Q: A phenylalanine on a strand of bacterial hypoxanthine phosphoribosyltransferase stands out in the site covered by this 80-residue minibinder.

The target sequence is: MEQHHISVMISEEEIEKRVCELAAQISSDFAGETVKLICILKGSAFFACELAKRITVPVMIDFMQVSSYGSGTVSSGTVQIKKDLDEPLKDENVIIVEDIIDSGNTLSRLVPMLQERGPKDLRICTLLSKPERREVEIDVAYNGFEIPDKFVVGYGLDYDQHYRNLPYVGVIESE

The starting binder is: VTPDQRFDNYRREYQAYDAAVRRRHGDGPPTPAEQAELARFRRRLLELFADILEAIDAEEGGDDDDSMAQIVARLRQMRN

This is the structural model for those sequences.
């Protein structure tokens, strides 16, 4: 069994600094108000927890698990909700928290579905963005890092159920 | 008191303490005692967040989702 060599792309220290910056930006934008974070399970759990710890306005947290349909196809598909929110969104300031946005197809379908639930505000926060992979226009209000089109793991991101627990974002090397 | 309420209550305590520390020191660092207390708050918040995820996993049946178990285990081991 060959062991994978993982090179660090974004260190634990860099991630912590950026999460603090994003939390401060969110707190400033929603001063005097309450924010609801929607943690998109499973990959965004670490990011959502670290963000929630640092936001200084009142924070509510809900969780959602979605999947892209269609094994083996990359064409436009439907979003399937595997676990829906426990609470309504009406009149809430909502921030969807993702680990990574590449094509944007899942979010482009999820956002209208959530908008129909009547939030006061609906924004997207992501730890990672791969703009080279983007297939649709997505407005990302809070963007952690733009990264090249490389296969990344760690900080909630997995490869075949492995590496989610790394405290950094790394790239798998085949050597 | 639900896991969600425990997390939110403790988060507010943490934020009040952190704000007081920042007011005392401005741009200077916290004392060693204050650093230890801040670290204790952050560790407890990770544990309470993990409790929320465990409750969700239990409602979902649990077995199909060993990724959740890995996430929970890691949150409980994070030192920050």
């Amino acid at each position: 069994m060959e062991q994978h060599h993982i090179s660090v792309m974004i260190s634990e220290e860099e991630i912590e600094k950026r999460v603090c910056e994003l939390a401060a930006q969110i707190s400033s934008d929603f001063a005097g108000e309450t924010v609801k974070l929607i943690c998109i399970l499973k990959g965004s759990a670490f990011f959502a927890c670290e963000l929630a710890k640092r936001i200084t306005v009142p924070v509510m947290i809900d969780f959602m698990q979605v999947s892209s349909y269609g094994s083996g196809t990359v064409s436009s598909g439907t979003v399937q909700i595997k676990k829906d929110l426990d609470e309504p969104l009406k009149d809430e300031n909502v921030i969807i928290v993702e680990d990574i946005i590449d094509s944007g197809n899942t979010l482009s379908r999820l956002v209208p579905m959530l908008q129909e639930r009547g939030p006061k505000d609906l924004r997207i926060c992501t730890l990672l963005s791969k703009p080279e992979r983007r297939e649709v226009e997505i407005d990302v209000a809070y963007n952690g890092f733009e990264i090249p089109d490389k296969f990344v793991v760690g900080y909630g991101l997995d490869y075949d159920q492995h590496y989610r627990n790394l405290p950094y974002v790394g790239v798998i090397e085949s050597e | 008191v639900t896991p969600d309420q425990r997390f939110d209550n403790y988060r507010r305590e943490y934020q009040a303490y952190d704000a007081a520390v920042r007011r005392r020191h401005g741009d200077g660092p916290p004392t060693p005692a204050e650093q230890a207390e801040l670290a204790r708050f952050r560790r407890r918040l990770l544990e309470l967040f993990a409790d929320i995820l465990e409750a969700i996993d239990a409602e979902e049946g649990g077995d199909d989702d060993d990724s959740m178990a890995q996430i929970v285990a890691r949150l409980r081991q994070m030192r920050n």

How do they meet?

A: Every structure and binding effect here is inferred by computation, not observed. That phenylalanine, target Phe63, lies against Phe49, Ile52, Leu53 and Ile56 of the binder's second helix. The first helix meets the target from Ala52 to Ile61, and the third covers target Lys42, Phe46 and Arg164. The starting binder is the running best until a candidate beats it.

Q: Does mutating binder Leu45 to Ile and Met78 to Glu improve the fit?

A: No, predicted binding worsens. Leu45, in the second helix, rests on target Lys53, while Met78, in the tail, grazes target Glu50. The candidate has no reliable bound arrangement. Glu78 might repel that glutamate, but the mutations cannot be judged separately.

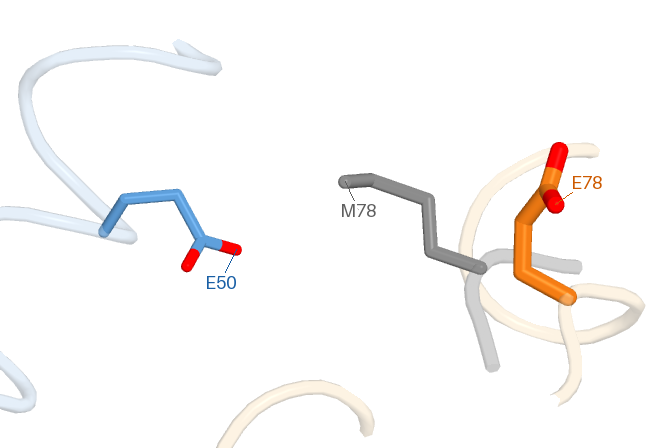
Binder Met78 to Glu is overlaid on the earlier pose near target Glu50, with the old side chain gray, the new one orange and target residues blue. In every panel, a dashed line is a polar contact in that particular model; the discussion ignores those that don't recur across predictions.

Q: If built, would a binder with Glu60 to Asp beat the running best?

A: Probably not; it is predicted to fall short. Glu60, in the second helix, lies against target Lys83, and with Asp the binder's placement becomes uncertain. Aspartate keeps the charge but is one carbon shorter, suggesting that reach matters.

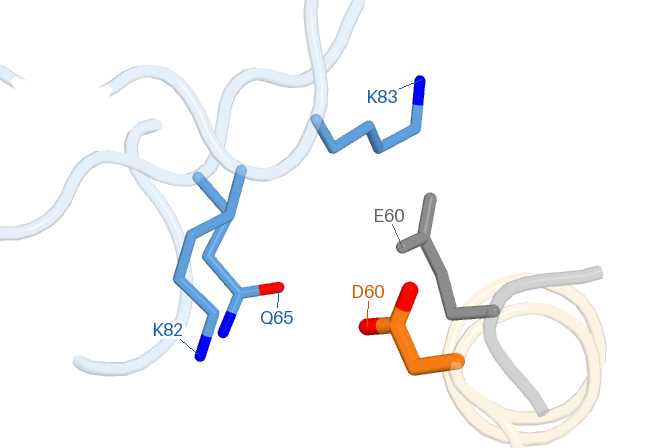
Binder Glu60 to Asp is shown with target Gln65, Lys82 and Lys83.

Q: Tell me whether binder Arg42 to Leu with Phe49 to Ala affects binding.

A: It seems to: predicted binding weakens. In the second helix, Arg42 leans on target Lys53, and Phe49 nestles among target Cys49, Ile61 and Phe63. No dependable pose emerges afterward. Alanine probably leaves a hydrophobic gap, though losing the arginine may also contribute.

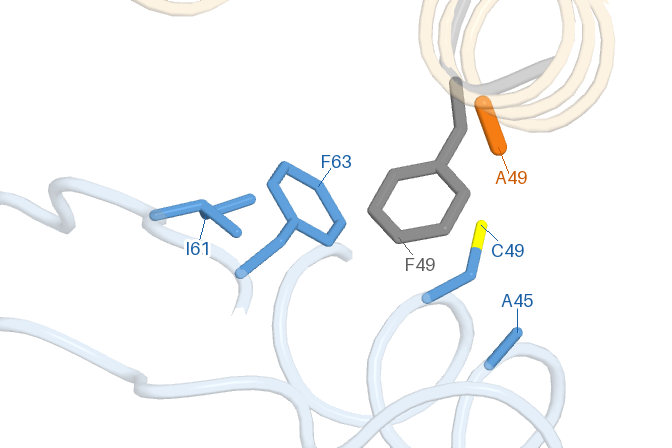
Binder Phe49 to Ala is overlaid on the earlier pose among target Ala45, Cys49, Ile61 and Phe63.

Q: Is the binder improved by Leu75 to Met?

A: It appears not; computed binding worsens. Leu75, in the third helix, sits against target Phe46 and Cys49, whereas the methionine candidate cannot be placed with confidence. Both side chains are hydrophobic, so this patch may prefer leucine's branched, less flexible shape.

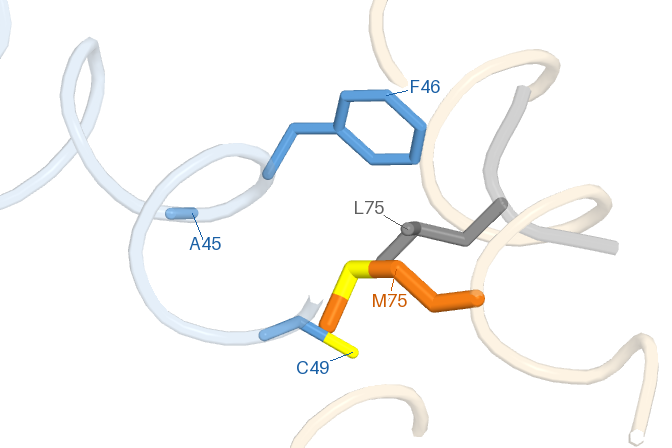
Binder Leu75 to Met is shown with target Ala45, Phe46 and Cys49.

Q: Could you say whether binder Tyr14 to Glu is favorable?

A: It is predicted to be about neutral, so Tyr14 stays. This first-helix tyrosine only brushes target Lys53, and glutamate makes no lasting contact. A nearby opposite charge apparently does not guarantee a salt bridge.

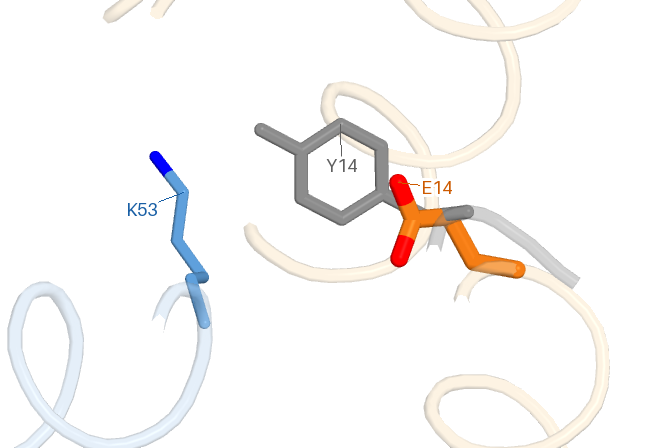
Binder Tyr14 to Glu is shown with target Lys53.

Q: Hypothetically, would Met68 to Tyr make the binder worse or better?

A: Worse, by prediction. Met68, in the third helix, touches target Leu41, and the tyrosine candidate has no trustworthy pose. A rigid ring may fit poorly against this target loop, where methionine can bend.

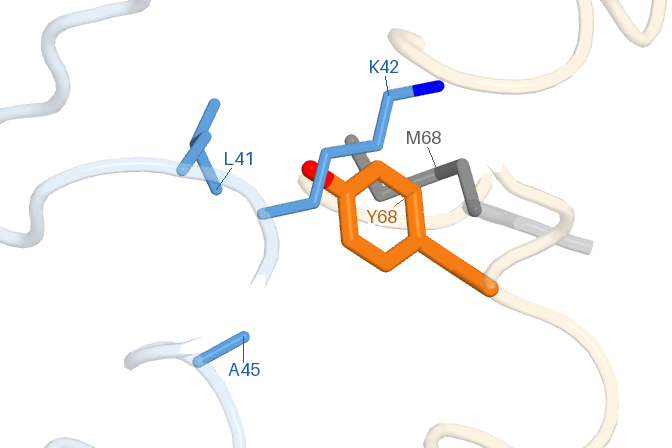
Binder Met68 to Tyr is shown with target Leu41, Lys42 and Ala45.

Q: Does binder Phe49 to Leu with Met68 to Trp improve complementarity?

A: No, modelled binding worsens. The original residues cover target Cys49, Ile61, Phe63 and Leu41; where their replacements sit is unclear. Leucine may underfill the phenylalanine's space and tryptophan may crowd the loop, but neither effect is isolated.

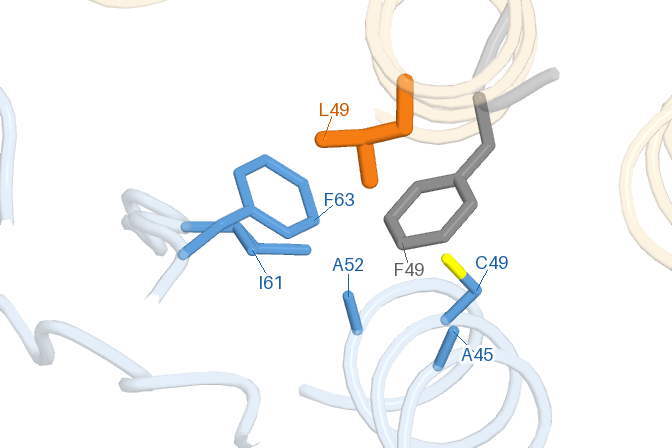
Binder Phe49 to Leu is shown with target Ala45, Cys49, Ala52, Ile61 and Phe63.

Q: Would a binder with only Phe49 to Tyr beat the running best?

A: Probably not; it is expected to bind more weakly. Adding just a hydroxyl leaves no convincing pose. The patch around target Cys49, Ile61 and Phe63 is largely nonpolar, so burying that group without a hydrogen-bond partner could be costly.

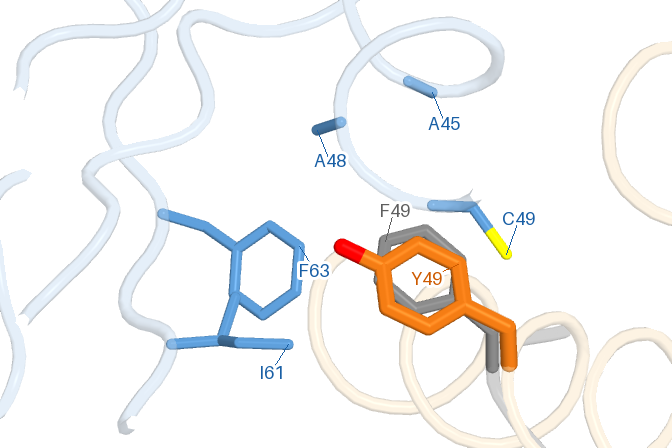
Binder Phe49 to Tyr is overlaid on the earlier pose among target Ala45, Ala48, Cys49, Ile61 and Phe63.

Q: Tell me whether binder Glu60 to Asp with Ser67 to Gln changes binding.

A: It seems to: computed binding weakens. Ser67, in the third helix, hydrogen-bonds to target Gln161 and Arg164, and Glu60 meets target Lys83. The new contacts are uncertain. Asp60 is already unfavorable alone, so this says little about glutamine.

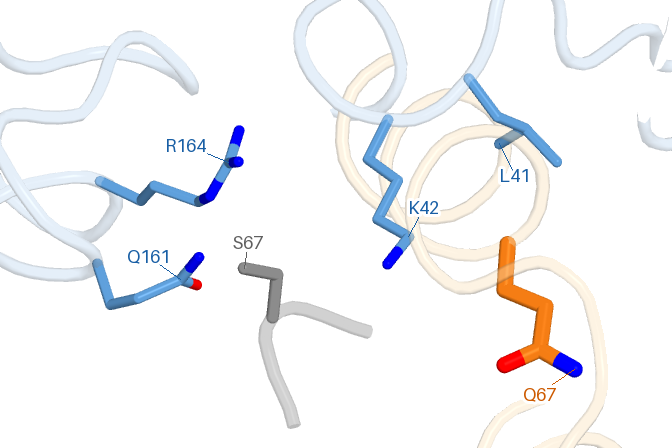
Binder Ser67 to Gln is overlaid on the earlier pose near target Leu41, Lys42, Gln161 and Arg164.

Q: Is the binder improved by Asp4 to Thr?

A: It appears so, and the predicted gain is large. Asp4, early in the first helix, has no stable contact, whereas threonine settles against target Ile61. Trading a charge for a small side chain with a methyl group plausibly suits that hydrophobic strand residue. This candidate becomes the running best.

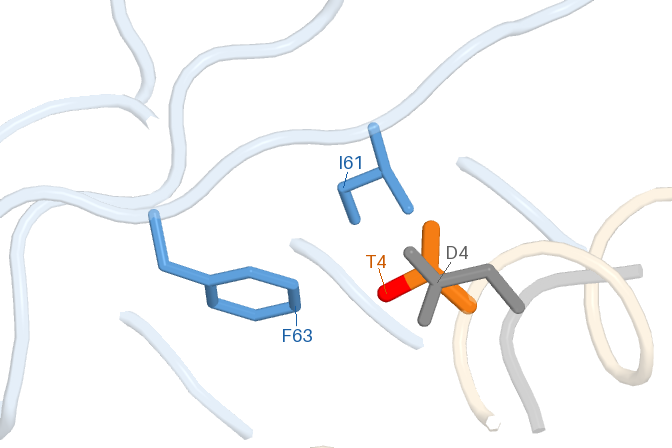
Binder Asp4 to Thr is shown with target Ile61 and Phe63.

Q: With Thr4 in place, is binder Asn80 to Gln a favorable mutation?

A: No, it is predicted to be unfavorable. The terminal Asn80 lightly touches target Glu50, Lys53 and Arg54, while glutamine holds no consistent contact. Losing such faint contacts does not fully explain the result.

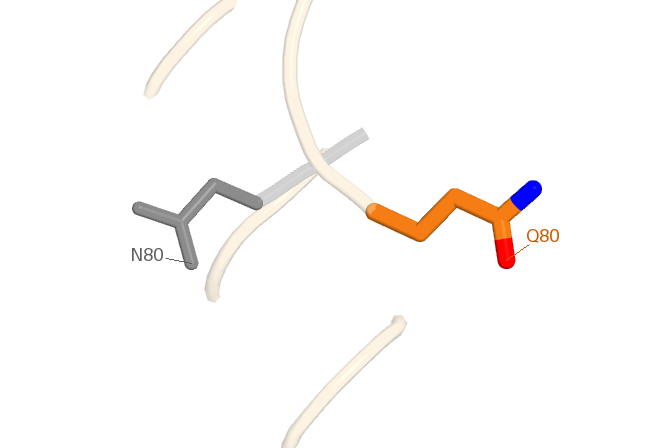
Binder Asn80 to Gln is shown with the old binder overlaid on the new pose and no target residue close enough to draw.

Q: Would Asp8 to Asn with Glu60 to Leu make the binder worse or better?

A: Better, by prediction, and both join Thr4 in the running best. Asp8, in the first helix, skims target Val59, Met60 and Ile61. Asn8 packs against Met60 and hydrogen-bonds to the Ile61 backbone, perhaps because its amide can donate a hydrogen bond. Leu60 keeps the contact with target Lys83, suggesting that a negative charge is dispensable there. Binder Tyr14 also gains a hydrogen bond to the target Lys53 backbone, and binder Gln15 meets target Pro58. Neither mutation can take sole credit.

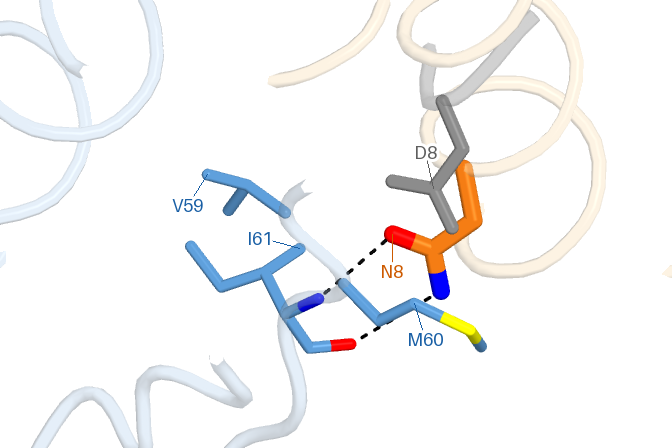
Binder Asp8 to Asn is shown with target Val59, Met60 and Ile61.

Q: Does binder Gln15 to Tyr with Leu45 to Glu improve the interface?

A: No, predicted binding is far worse. Gln15, in the first helix, hydrogen-bonds to the target Thr56 backbone and touches Val57 and Pro58. Tyrosine instead bonds to the target Val59 backbone and lies on Pro58 and Met60. Glu45 loses leucine's contact with target Lys53, and binder Arg11 loses its backbone bonds to target Ala52 and Ile55. New contacts, including binder Thr2 with target Asp86, apparently fail to compensate. Either mutation could be responsible.

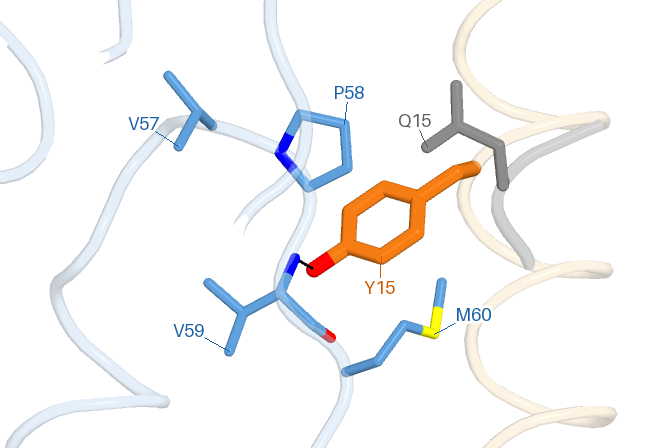
Binder Gln15 to Tyr is shown with target Val57, Pro58, Val59 and Met60, with the old binder overlaid on the new pose.

Q: If built, would a binder with Leu53 to Trp and Ser67 to Tyr beat the running best?

A: Probably not; it is predicted to fall far short. Leu53 touches target Phe63, while tryptophan also reaches target Cys39, Ala45, Cys49 and Ile61. Tyr67 trades serine's hydrogen bonds with target Lys42, Gln161 and Arg164 for bonds to the Gly43 and Phe46 backbone. The binder shifts, and its Phe7 and Arg11 lose contacts with target Ala52. The added bulk may force a poorer seating.

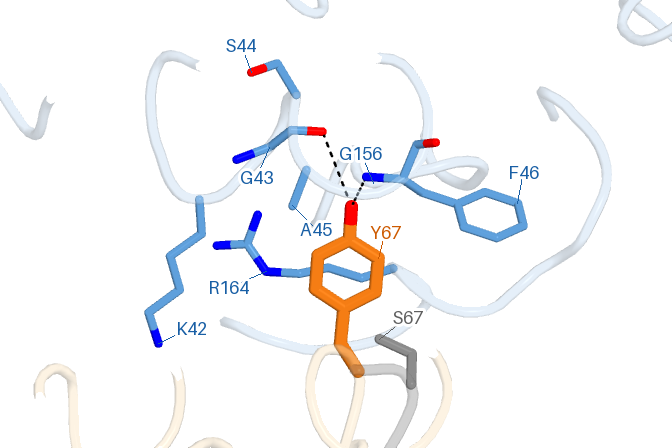
Binder Ser67 to Tyr is shown near target Lys42, Gly43, Ala45, Phe46, Gly156 and Arg164, with the old binder overlaid on the new pose.

Q: Tell me whether binder Leu53 to Trp alone affects binding.

A: It seems to: modelled binding weakens greatly. Tryptophan keeps target Phe63 and adds Leu41, Lys42 and Ala45, but binder Gln15, Leu45 and Leu60 lose their respective contacts with target Thr56, Lys53 and Lys83. The large ring seems to gain local packing at the expense of the wider fit.

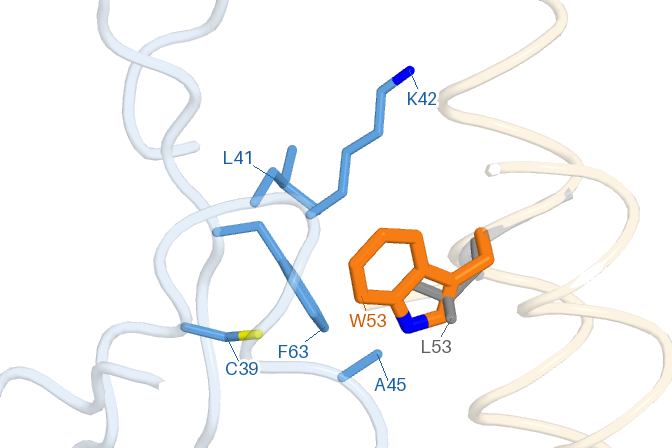
Binder Leu53 to Trp is shown with target Cys39, Leu41, Lys42, Ala45 and Phe63.

Q: Is the binder improved by Arg11 to Leu?

A: It appears so; predicted binding improves, making this the running best. Arg11, in the first helix, hydrogen-bonds to the backbone of target Ala52 and Ile55 and touches Val59. Leucine gives up those bonds and rests on Ala52 and Val59. Binder Gln15 switches its backbone partners from target Thr56 to Ile55 and Val57, while binder Tyr14 exchanges its bond to target Lys53 for packing. A compact hydrophobe may suit this spot better than a partly buried charge.

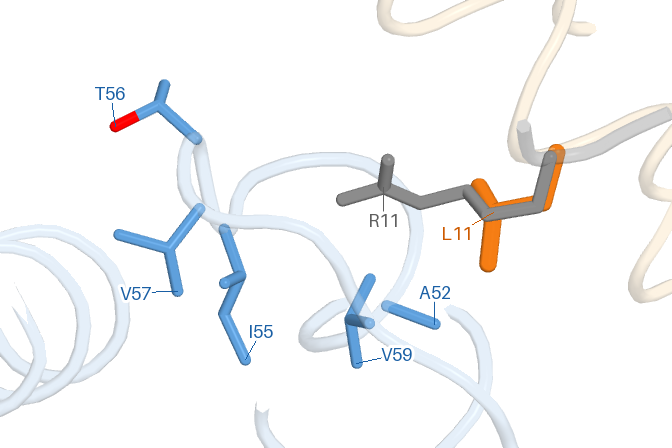
Binder Arg11 to Leu is shown with target Ala52, Ile55, Thr56, Val57 and Val59.

Q: Which candidate is best overall?

A: The one carrying Asp4 to Thr, Asp8 to Asn, Arg11 to Leu and Glu60 to Leu. It is predicted to bind far better than the start, with a confidently modelled interface.

Its sequence is: VTPTQRFNNYLREYQAYDAAVRRRHGDGPPTPAEQAELARFRRRLLELFADILEAIDAELGGDDDDSMAQIVARLRQMRN

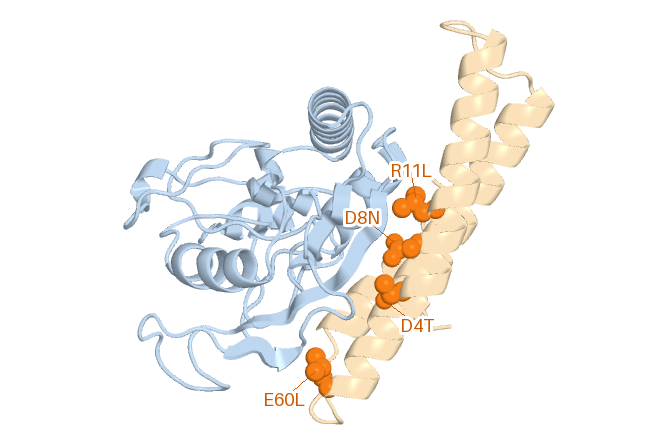
The whole final complex shows the target in pale blue and the binder in pale orange, with side chains that differ from the start as orange spheres.

Q: What does this target want from a binder?

A: The predictions favor a closely sized hydrophobic core: binder Phe49, Ile52, Leu53 and Ile56 around target Phe63, and binder Ile71 and Leu75 on target Phe46. At the polar rim, binder Ser67 hydrogen-bonds to target Lys42, Gln161 and Arg164. Binder Asp65 and Arg74 form salt bridges with target Lys42 and Glu12, though no candidate tests them.

Along target Ala52 to Ile61, the predictions favor uncharged binder residues: leucine at 11, and amides at 8 and 15 that reach the target backbone. Threonine at 4 brings the largest computed gain, although its Ile61 contact is not evident in the final complex. Binder Asn8 and Leu60 are supported only as a pair.

They disfavor tryptophan at binder position 53, tyrosine at 49 or 68, aspartate at 60, methionine at 75 and glutamine at 80. Extra contacts appear useful only when the rest of the binder stays well seated.